# Mutations in a nanobody designed against an ArsR family transcriptional regulator

Target, an ArsR family transcriptional regulator from Chryseolinea: MNFENLITNDRRRKIFDAVMSQPGPFTIKQILSSAPDEGFNYYMVRELLQALTYRGFLTEESIRTNKAKGGRPTTLYILSKASR

Starting nanobody binder (numbered sequentially, not by an antibody scheme): QVQLAESGGGLVQPGGSLRLSCSASGGSGPILVMGWYRQAPGKQRELVASILIIGPELTNYADSVKGRFTISRDNVEKRVYLEMNNLKPEDTAVYYCNAFMFFSEYWGQGTQVTVSS

Computed backbone of the complex, before any changes:
Amino acid sequence: MNFENLITNDRRRKIFDAVMSQPGPFTIKQILSSAPDEGFNYYMVRELLQALTYRGFLTEESIRTNKAKGGRPTTLYILSKASR
Amino acid sequence: QVQLAESGGGLVQPGGSLRLSCSASGGSGPILVMGWYRQAPGKQRELVASILIIGPELTNYADSVKGRFTISRDNVEKRVYLEMNNLKPEDTAVYYCNAFMFFSEYWGQGTQVTVSS
């Protein structure tokens, strides 16, 4: 594993930790803003959230925050508490 | 490159139990999530159970197996287990281990579970 791969893996782990520490529903922008100095990538965050959603650790809700501008819906992610 | 090896499948009667094991080897970087999927003849592969490998030990189960199956991990040995109790004929399938590592997904070769009288 080269130096760039090590930096990328560290950043991916930090994205994961940021996601898992969310106290309630969140957006990708909120994850990106939570550690601006870490250089989180929108694509990396989205791919992680999609993988966790598929595997049952997140749920998605679609919301519109600004109807007056005709903006596209915002995806709200919610950590699912695992049931045993 | 991660290699996954499953074991523990077999033939059991309804109401019986089996324990599947999956070992992970190779690869660079952390495995984030592991899980078990199953595929019965003529059906699509479906998620059975998933478990976070890094971070807290959080689990998720398909509704059809909740209360009967338990997924667990051994991070020191890089193993994941599926304890299957009160097995039913509907649980008959090939069970596949899966590992997710940011943008990479790896599958085992599968182990047959057959529940029959």

All structures and changes in binding described here are computed predictions, not measurements.

Round 1. Under p.Val33Ile + p.Leu52Phe + p.Ile54Thr + p.Met101Ala, the binder's interface is predicted to become weaker, so the starting design remains the parent. Binder Ile33 keeps the valine's contacts with target Arg55 and Phe57. In CDR2, Phe52 trades target Phe16 for target Leu52, and Thr54 only grazes target Arg13 and Phe16, against which isoleucine packs. Poorer coverage of Phe16 may explain the loss, although no mutation is isolated.

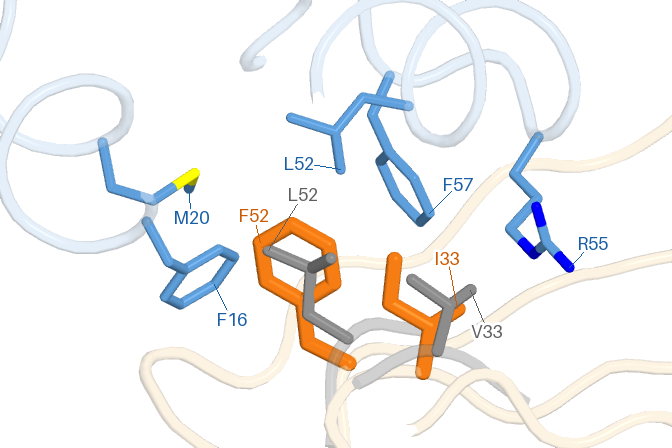
Binder p.Leu52Phe and p.Val33Ile near target Phe16, Arg55 and Phe57, with old side chains gray, new ones orange and target residues blue. Each close-up shows one of several predicted models, with close polar atoms joined by dashes; the description keeps to bonds found in a majority of the models.

Round 2. With p.Asn98His in place, the binder is expected to bind far worse than the parent. Asn98, in CDR3, makes only marginal contact with target Arg55, yet the histidine variant cannot be placed reliably on the target. The larger ring may crowd the space around that arginine.

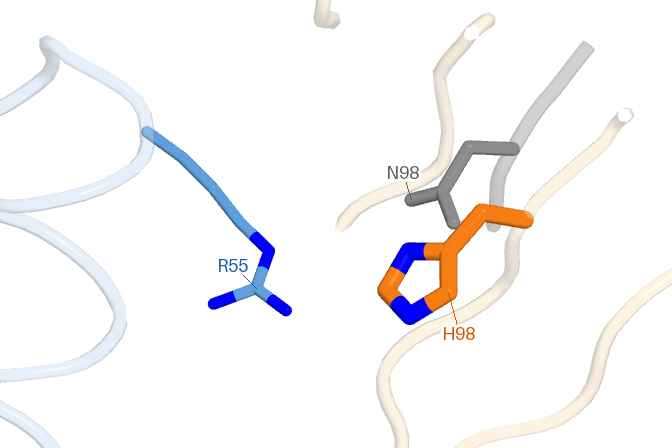
Binder p.Asn98His beside target Arg55.

Round 3. With p.Gly55Asp + p.Leu58Met + p.Phe102Ala + p.Glu105Gly introduced, predicted affinity falls sharply, and no dependable complex emerges. In the parent's CDR3, Phe102 rests against target Arg12 and Leu48, and Glu105 forms a salt bridge with target Arg55. Removing both ring and charge is a plausible cause, but the CDR2 changes near target Phe16 and Phe57 may contribute.

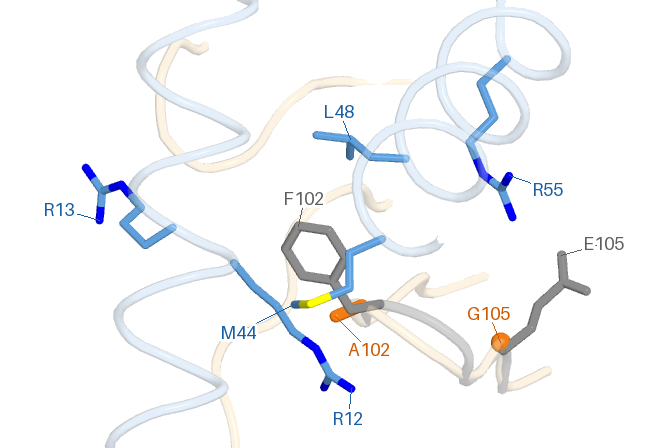
Binder p.Phe102Ala and p.Glu105Gly overlaid on the parent's pose, with target Arg12, Leu48 and Arg55.

Round 4. Under p.Ser50Asp + p.Leu52Ile + p.Phe103Met + p.Glu105Tyr, the modelled interface becomes much weaker, and its geometry is uncertain. Tyrosine cannot reproduce the salt bridge to target Arg55. Binder Ser50 hydrogen-bonds to the backbone of that arginine and lies against target Phe57, a setting that probably suits a small hydroxyl better than a carboxylate.

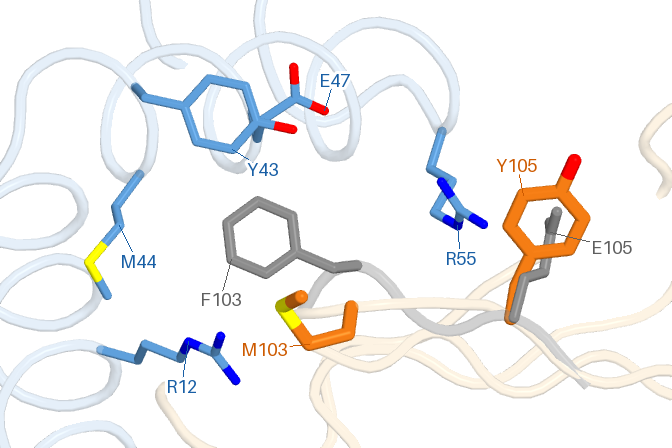
Binder p.Phe103Met and p.Glu105Tyr overlaid on the parent's pose, with target Met44, Glu47 and Arg55.

Round 5. With p.Glu105Trp alone, the binder is predicted to bind far worse and has no well-defined position on the target. A bulky, neutral indole replaces the carboxylate that pairs with target Arg55. The result suggests that this charge pair matters, although the added bulk may also do harm.

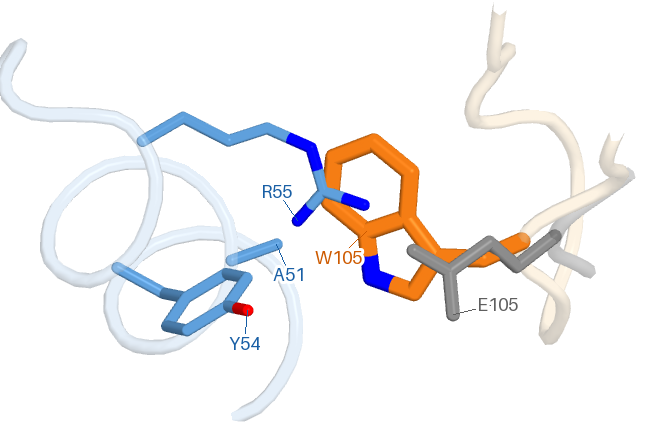
Binder p.Glu105Trp overlaid on the parent's pose, with target Ala51, Tyr54 and Arg55.

Round 6. With p.Ile51Leu + p.Leu52Phe + p.Gly55Pro + p.Thr59Tyr introduced, computed affinity drops steeply, leaving no trustworthy structure. Of these CDR2 residues, only Leu52 is firmly engaged in the parent, on the hydrophobic patch of target Phe16, Met20 and Phe57. Phenylalanine may fit this patch poorly, and proline in place of flexible glycine may distort the loop.

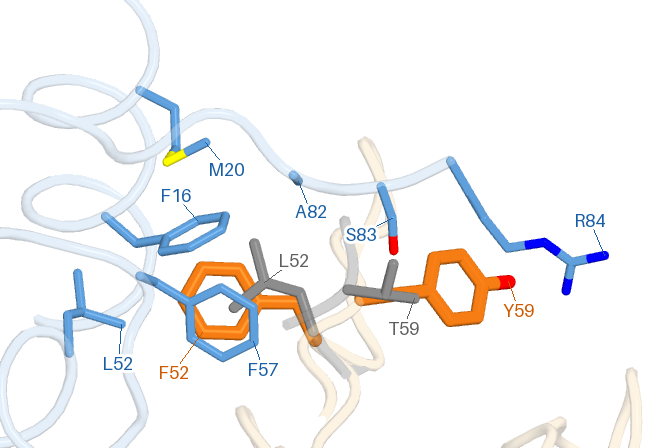
Binder p.Leu52Phe and p.Thr59Tyr with target Phe16, Met20, Phe57 and Ala82.

Round 7. Under p.Phe103Trp, the interface is predicted to become stronger, and the variant becomes the parent. Phenylalanine at this CDR3 position contacts target Arg12, Tyr43, Met44 and Glu47. Tryptophan exchanges target Tyr43 for Phe40, keeps the others and hydrogen-bonds to the backbone of target Met44. Neighbouring binder Phe102 also gains contact with target Phe16. The indole probably helps by combining a broader surface with an NH donor that phenylalanine lacks.

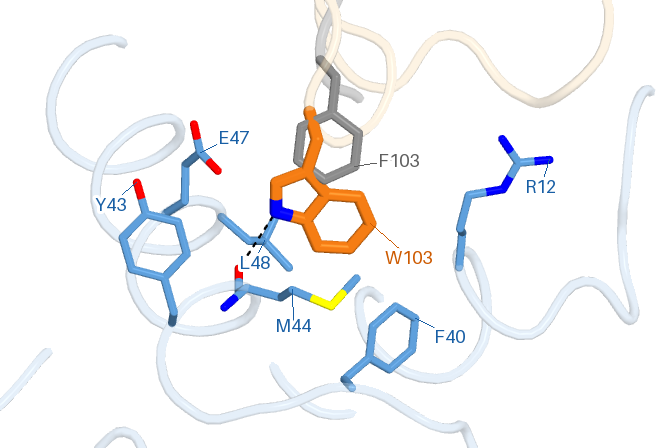
Binder p.Phe103Trp with target Arg12, Phe40, Tyr43, Met44 and Glu47.

Round 8. With p.Pro30Ala + p.Ser50Asp + p.Ile54Phe + p.Phe100Ile in place, the binder is expected to bind much worse than the new parent. In that parent, Pro30 meets target Ile7 and Arg12, Ile54 meets target Arg13 and Phe16, and Ser50 and Phe100 both engage target Arg55. Without a reliable model of the variant the cause stays open, although aspartate at binder position 50 again accompanies a large loss.

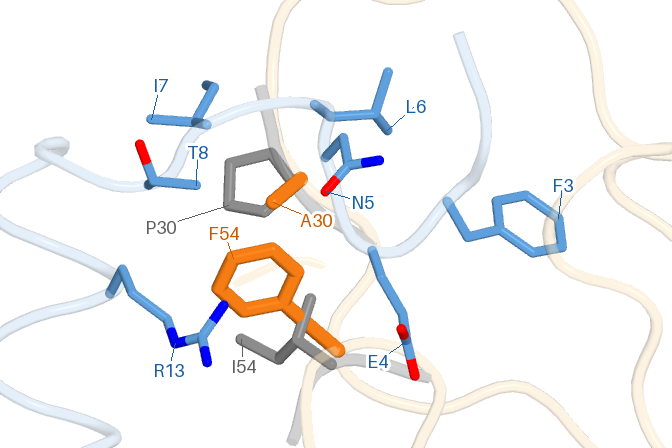
Binder p.Ile54Phe and p.Pro30Ala overlaid on the parent's pose, with target Phe3, Ile7 and Arg13.

Round 9. With p.Leu32Phe + p.Val33Ile + p.Leu58Arg + p.Phe100Trp introduced, predicted affinity rises, and all four mutations are carried forward. In CDR1, Phe32 adds target Arg12 and Arg13 to its Phe16 contact, while Ile33 stays on target Arg55 and leaves Phe57 for Ala51 and Leu52. Binder Arg58 reaches target Met20 as well as Phe57, and binder Trp100 extends from target Ala51 and Arg55 to Glu47 and Leu48. The binder shifts, and its Trp103 loses target Phe40 and the hydrogen bond to Met44. The larger side chains seem to compensate by covering the target's helices more fully, but none can be credited individually.

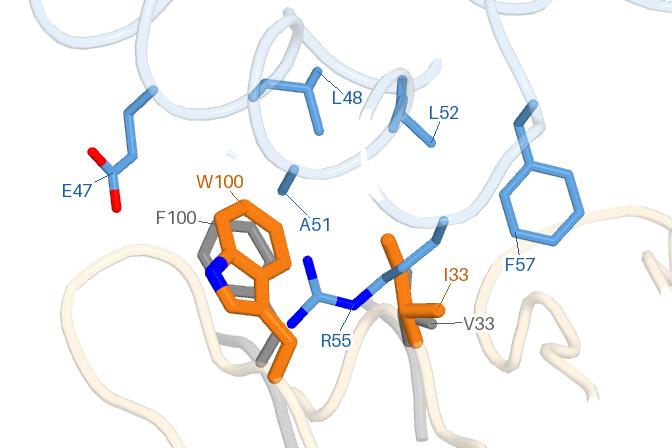
Binder p.Phe100Trp and p.Val33Ile with target Glu47, Leu48, Ala51, Leu52 and Arg55.

Round 10. Under p.Gly29Arg + p.Pro30Leu + p.Glu57Leu + p.Glu105Asn, the computed interface becomes far weaker, with no credible binding arrangement. The parent's Gly29, Pro30 and Glu57 have little or no contact with the target. Suspicion therefore falls on binder position 105, where neutral asparagine cannot pair its charge with target Arg55 as glutamate does.

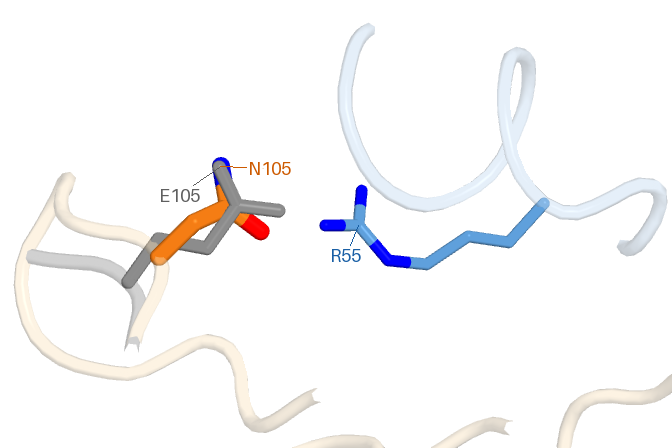
Binder p.Glu105Asn overlaid on the parent's pose, with target Arg55.

Round 11. With p.Gly29Arg + p.Ser50Arg + p.Leu52Thr + p.Trp103Phe in place, the binder is predicted to bind far worse, and its placement is unresolved. Arginine at binder position 50 would put a long cation beside target Arg55, and threonine offers less nonpolar surface to target Phe16, Met20 and Phe57. The round 7 mutation is also reversed, so several causes are possible.

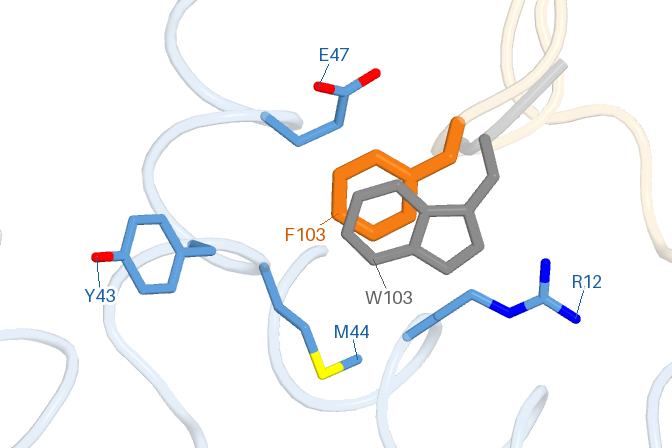
Binder p.Trp103Phe overlaid on the parent's pose, with target Arg12, Met44 and Glu47.

Round 12. With p.Ser50Arg + p.Leu52Pro + p.Arg58Glu + p.Glu105Asp introduced, modelled affinity falls sharply, and contacts cannot be assigned. Binder position 105 stays acidic, whereas the other mutations drastically alter residues lying against target Phe57. Added bulk, a constrained backbone and a reversed charge could each disrupt this face of CDR2.

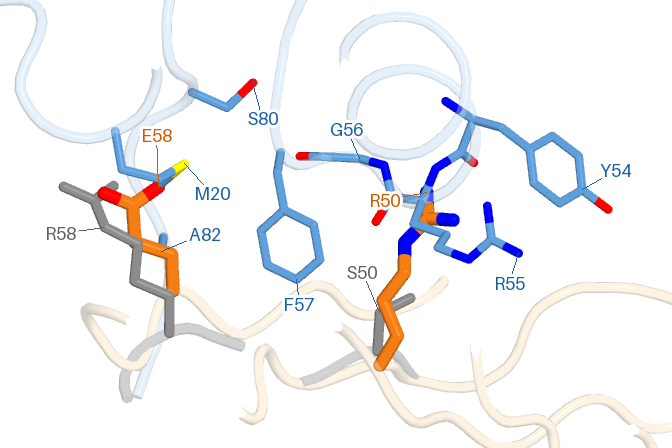
Binder p.Arg58Glu and p.Ser50Arg overlaid on the parent's pose, with target Met20, Arg55 and Phe57.

Round 13. Under p.Ser50Lys + p.Arg58Gly + p.Asn98Thr + p.Phe102Leu, the interface is expected to become much weaker, and no reliable complex is obtained. Lysine again places bulk and charge near target Arg55, and glycine removes the side chain lying on target Met20 and Phe57. Leucine may also cover target Arg12, Met44, Glu47 and Leu48 less well than binder Phe102 does.

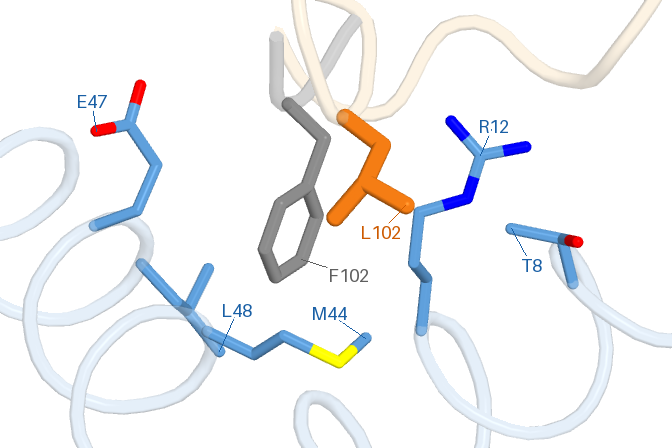
Binder p.Phe102Leu overlaid on the parent's pose, with target Arg12, Met44, Glu47 and Leu48.

Round 14. With p.Gly29Arg + p.Phe32Leu + p.Ser50Ala + p.Leu52Ile in place, the binder is predicted to bind about as well as the parent, which is retained. Binder Arg29 sits near the like charge of target Arg12, binder Leu32 loses target Arg12 and Arg13, and binder Ile52 loses target Met20. Binder Ala50 gives up the hydrogen bond but fits against target Arg55 and Phe57. New contacts from binder Pro30 and Ile54 to target Ile7, and from binder Ile53 to target Phe3, may offset these costs.

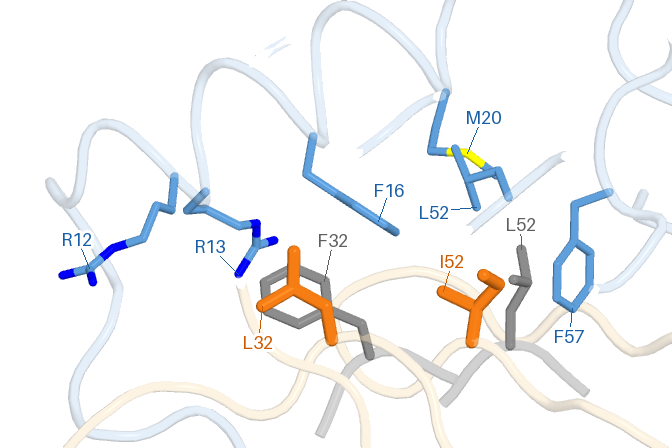
Binder p.Leu52Ile and p.Phe32Leu with target Arg12, Arg13, Phe16, Met20 and Phe57.

Round 15. With p.Gly29Trp + p.Arg58Met + p.Asn98Leu + p.Trp100Arg introduced, predicted affinity drops steeply, and the binding mode is uncertain. The parent's Trp100 spans target Glu47, Leu48, Ala51 and Arg55. Replacing its ring with a cation, while also removing the polar amide of binder Asn98, plausibly makes the surroundings of target Arg55 less favourable.

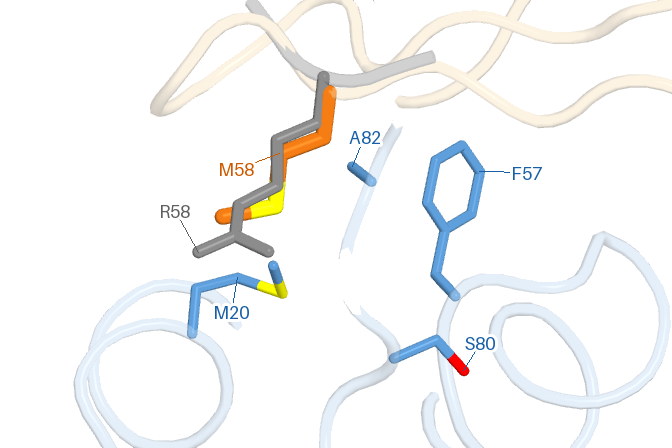
Binder p.Arg58Met overlaid on the parent's pose, with target Met20, Phe57 and Ser80.

Round 16. Under p.Leu52Ile alone, the modelled interface becomes far weaker, with no dependable structure. Isoleucine branches closer to the backbone than leucine and may fit less well among target Phe16, Met20 and Phe57. The same mutation is tolerated in round 14, however, so its cost appears to depend on the accompanying binder residues.

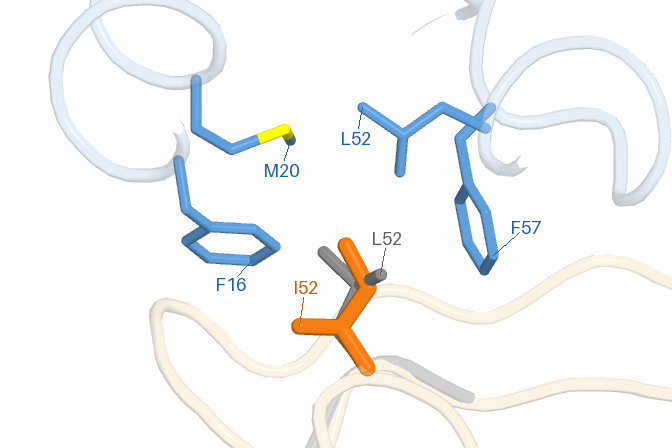
Binder p.Leu52Ile overlaid on the parent's pose, with target Phe16, Met20 and Phe57.

Round 17. With p.Phe102Asp in place, the binder is expected to bind much worse and cannot be positioned with confidence. The mutation removes a ring that lies against target Arg12, Met44, Glu47 and Leu48. Aspartate could attract Arg12, but in this parent any such attraction apparently fails to replace the lost packing.

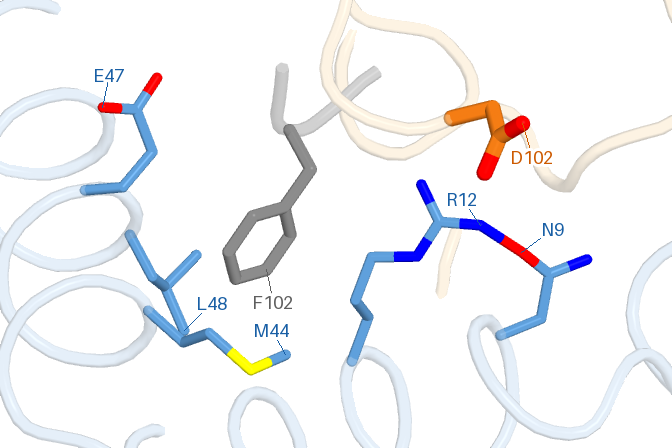
Binder p.Phe102Asp overlaid on the parent's pose, with target Arg12, Met44, Glu47 and Leu48.

Round 18. With p.Pro30Ile + p.Ile33Leu + p.Leu52Tyr + p.Thr59Leu introduced, computed affinity falls greatly, and the complex is poorly defined. Leucine reshapes the binder side chain that meets target Ala51, Leu52 and Arg55, while tyrosine brings a ring and a hydroxyl to target Phe16, Met20 and Phe57. As in rounds 1 and 6, an aromatic at binder position 52 accompanies a loss without being isolated.

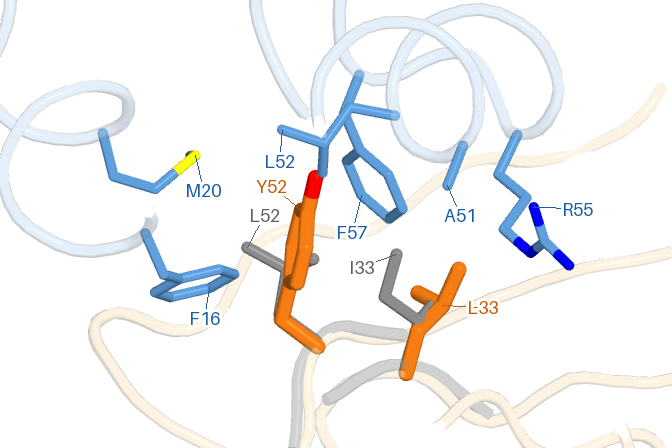
Binder p.Leu52Tyr and p.Ile33Leu overlaid on the parent's pose, with target Phe16, Met20, Ala51 and Phe57.

Round 19. Under p.Ile54Thr + p.Met101Ala + p.Phe102Asp + p.Glu105Asp, the interface is predicted to become stronger, and all four mutations are kept. Binder Asp102 trades aromatic packing for a salt bridge with target Arg12, and the shorter Asp105 preserves the bridge to target Arg55. Binder Thr54 keeps target Phe16 but loses Arg13, and binder Ala101 makes no lasting contact. Elsewhere, binder Ser28 gains a backbone hydrogen bond to target Asn9, while target Arg55 gains a hydrogen bond with binder Asn98 and packing from binder Ser50. Since p.Phe102Asp alone is strongly unfavourable, the smaller accompanying side chains may let the loops settle so that both salt bridges form, though the contacts do not establish this.

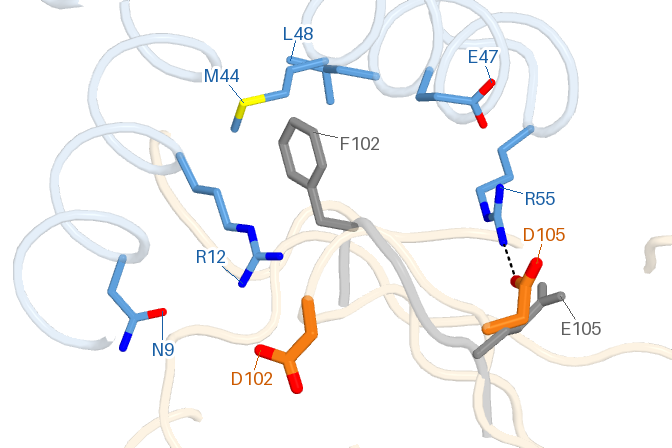
Binder p.Phe102Asp and p.Glu105Asp with target Asn9, Arg12 and Arg55.

The round 19 design is the best overall and is predicted to bind far better than the starting nanobody. It combines the mutations of rounds 7, 9 and 19.

Final sequence: QVQLAESGGGLVQPGGSLRLSCSASGGSGPIFIMGWYRQAPGKQRELVASILITGPERTNYADSVKGRFTISRDNVEKRVYLEMNNLKPEDTAVYYCNAWADWSDYWGQGTQVTVSS

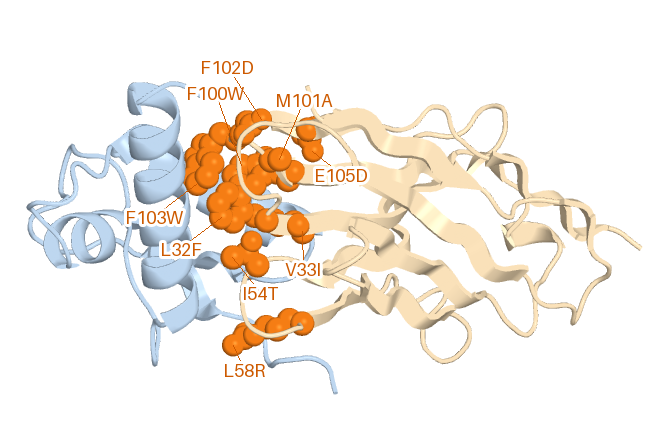
The whole final complex, with the target pale blue, the binder pale orange and side chains that differ from the start as orange spheres.

The predictions favour a binder that surrounds target Arg55. This calls for an acid at binder position 105, a small residue at 50 and asparagine at 98, supported by framework Leu47 and Asn60, with Tyr37 on the adjacent target Tyr54. Along the target helix from Met44 to Arg55, they favour tryptophans at binder positions 100 and 103 and isoleucine at 33. The patch of target Phe16, Met20 and Phe57 suits binder Leu52, flanked by Phe32 and Arg58. Binder position 102 can meet target Arg12 with phenylalanine or with aspartate, the latter favoured only alongside the other round 19 mutations.

The predictions disfavour removing the charge at binder position 105, or introducing His98, Ile52 or Asp102 alone. On the weaker evidence of combined mutations, large or charged residues at position 50, aromatics at 52 and loss of the ring at 100 are also best avoided.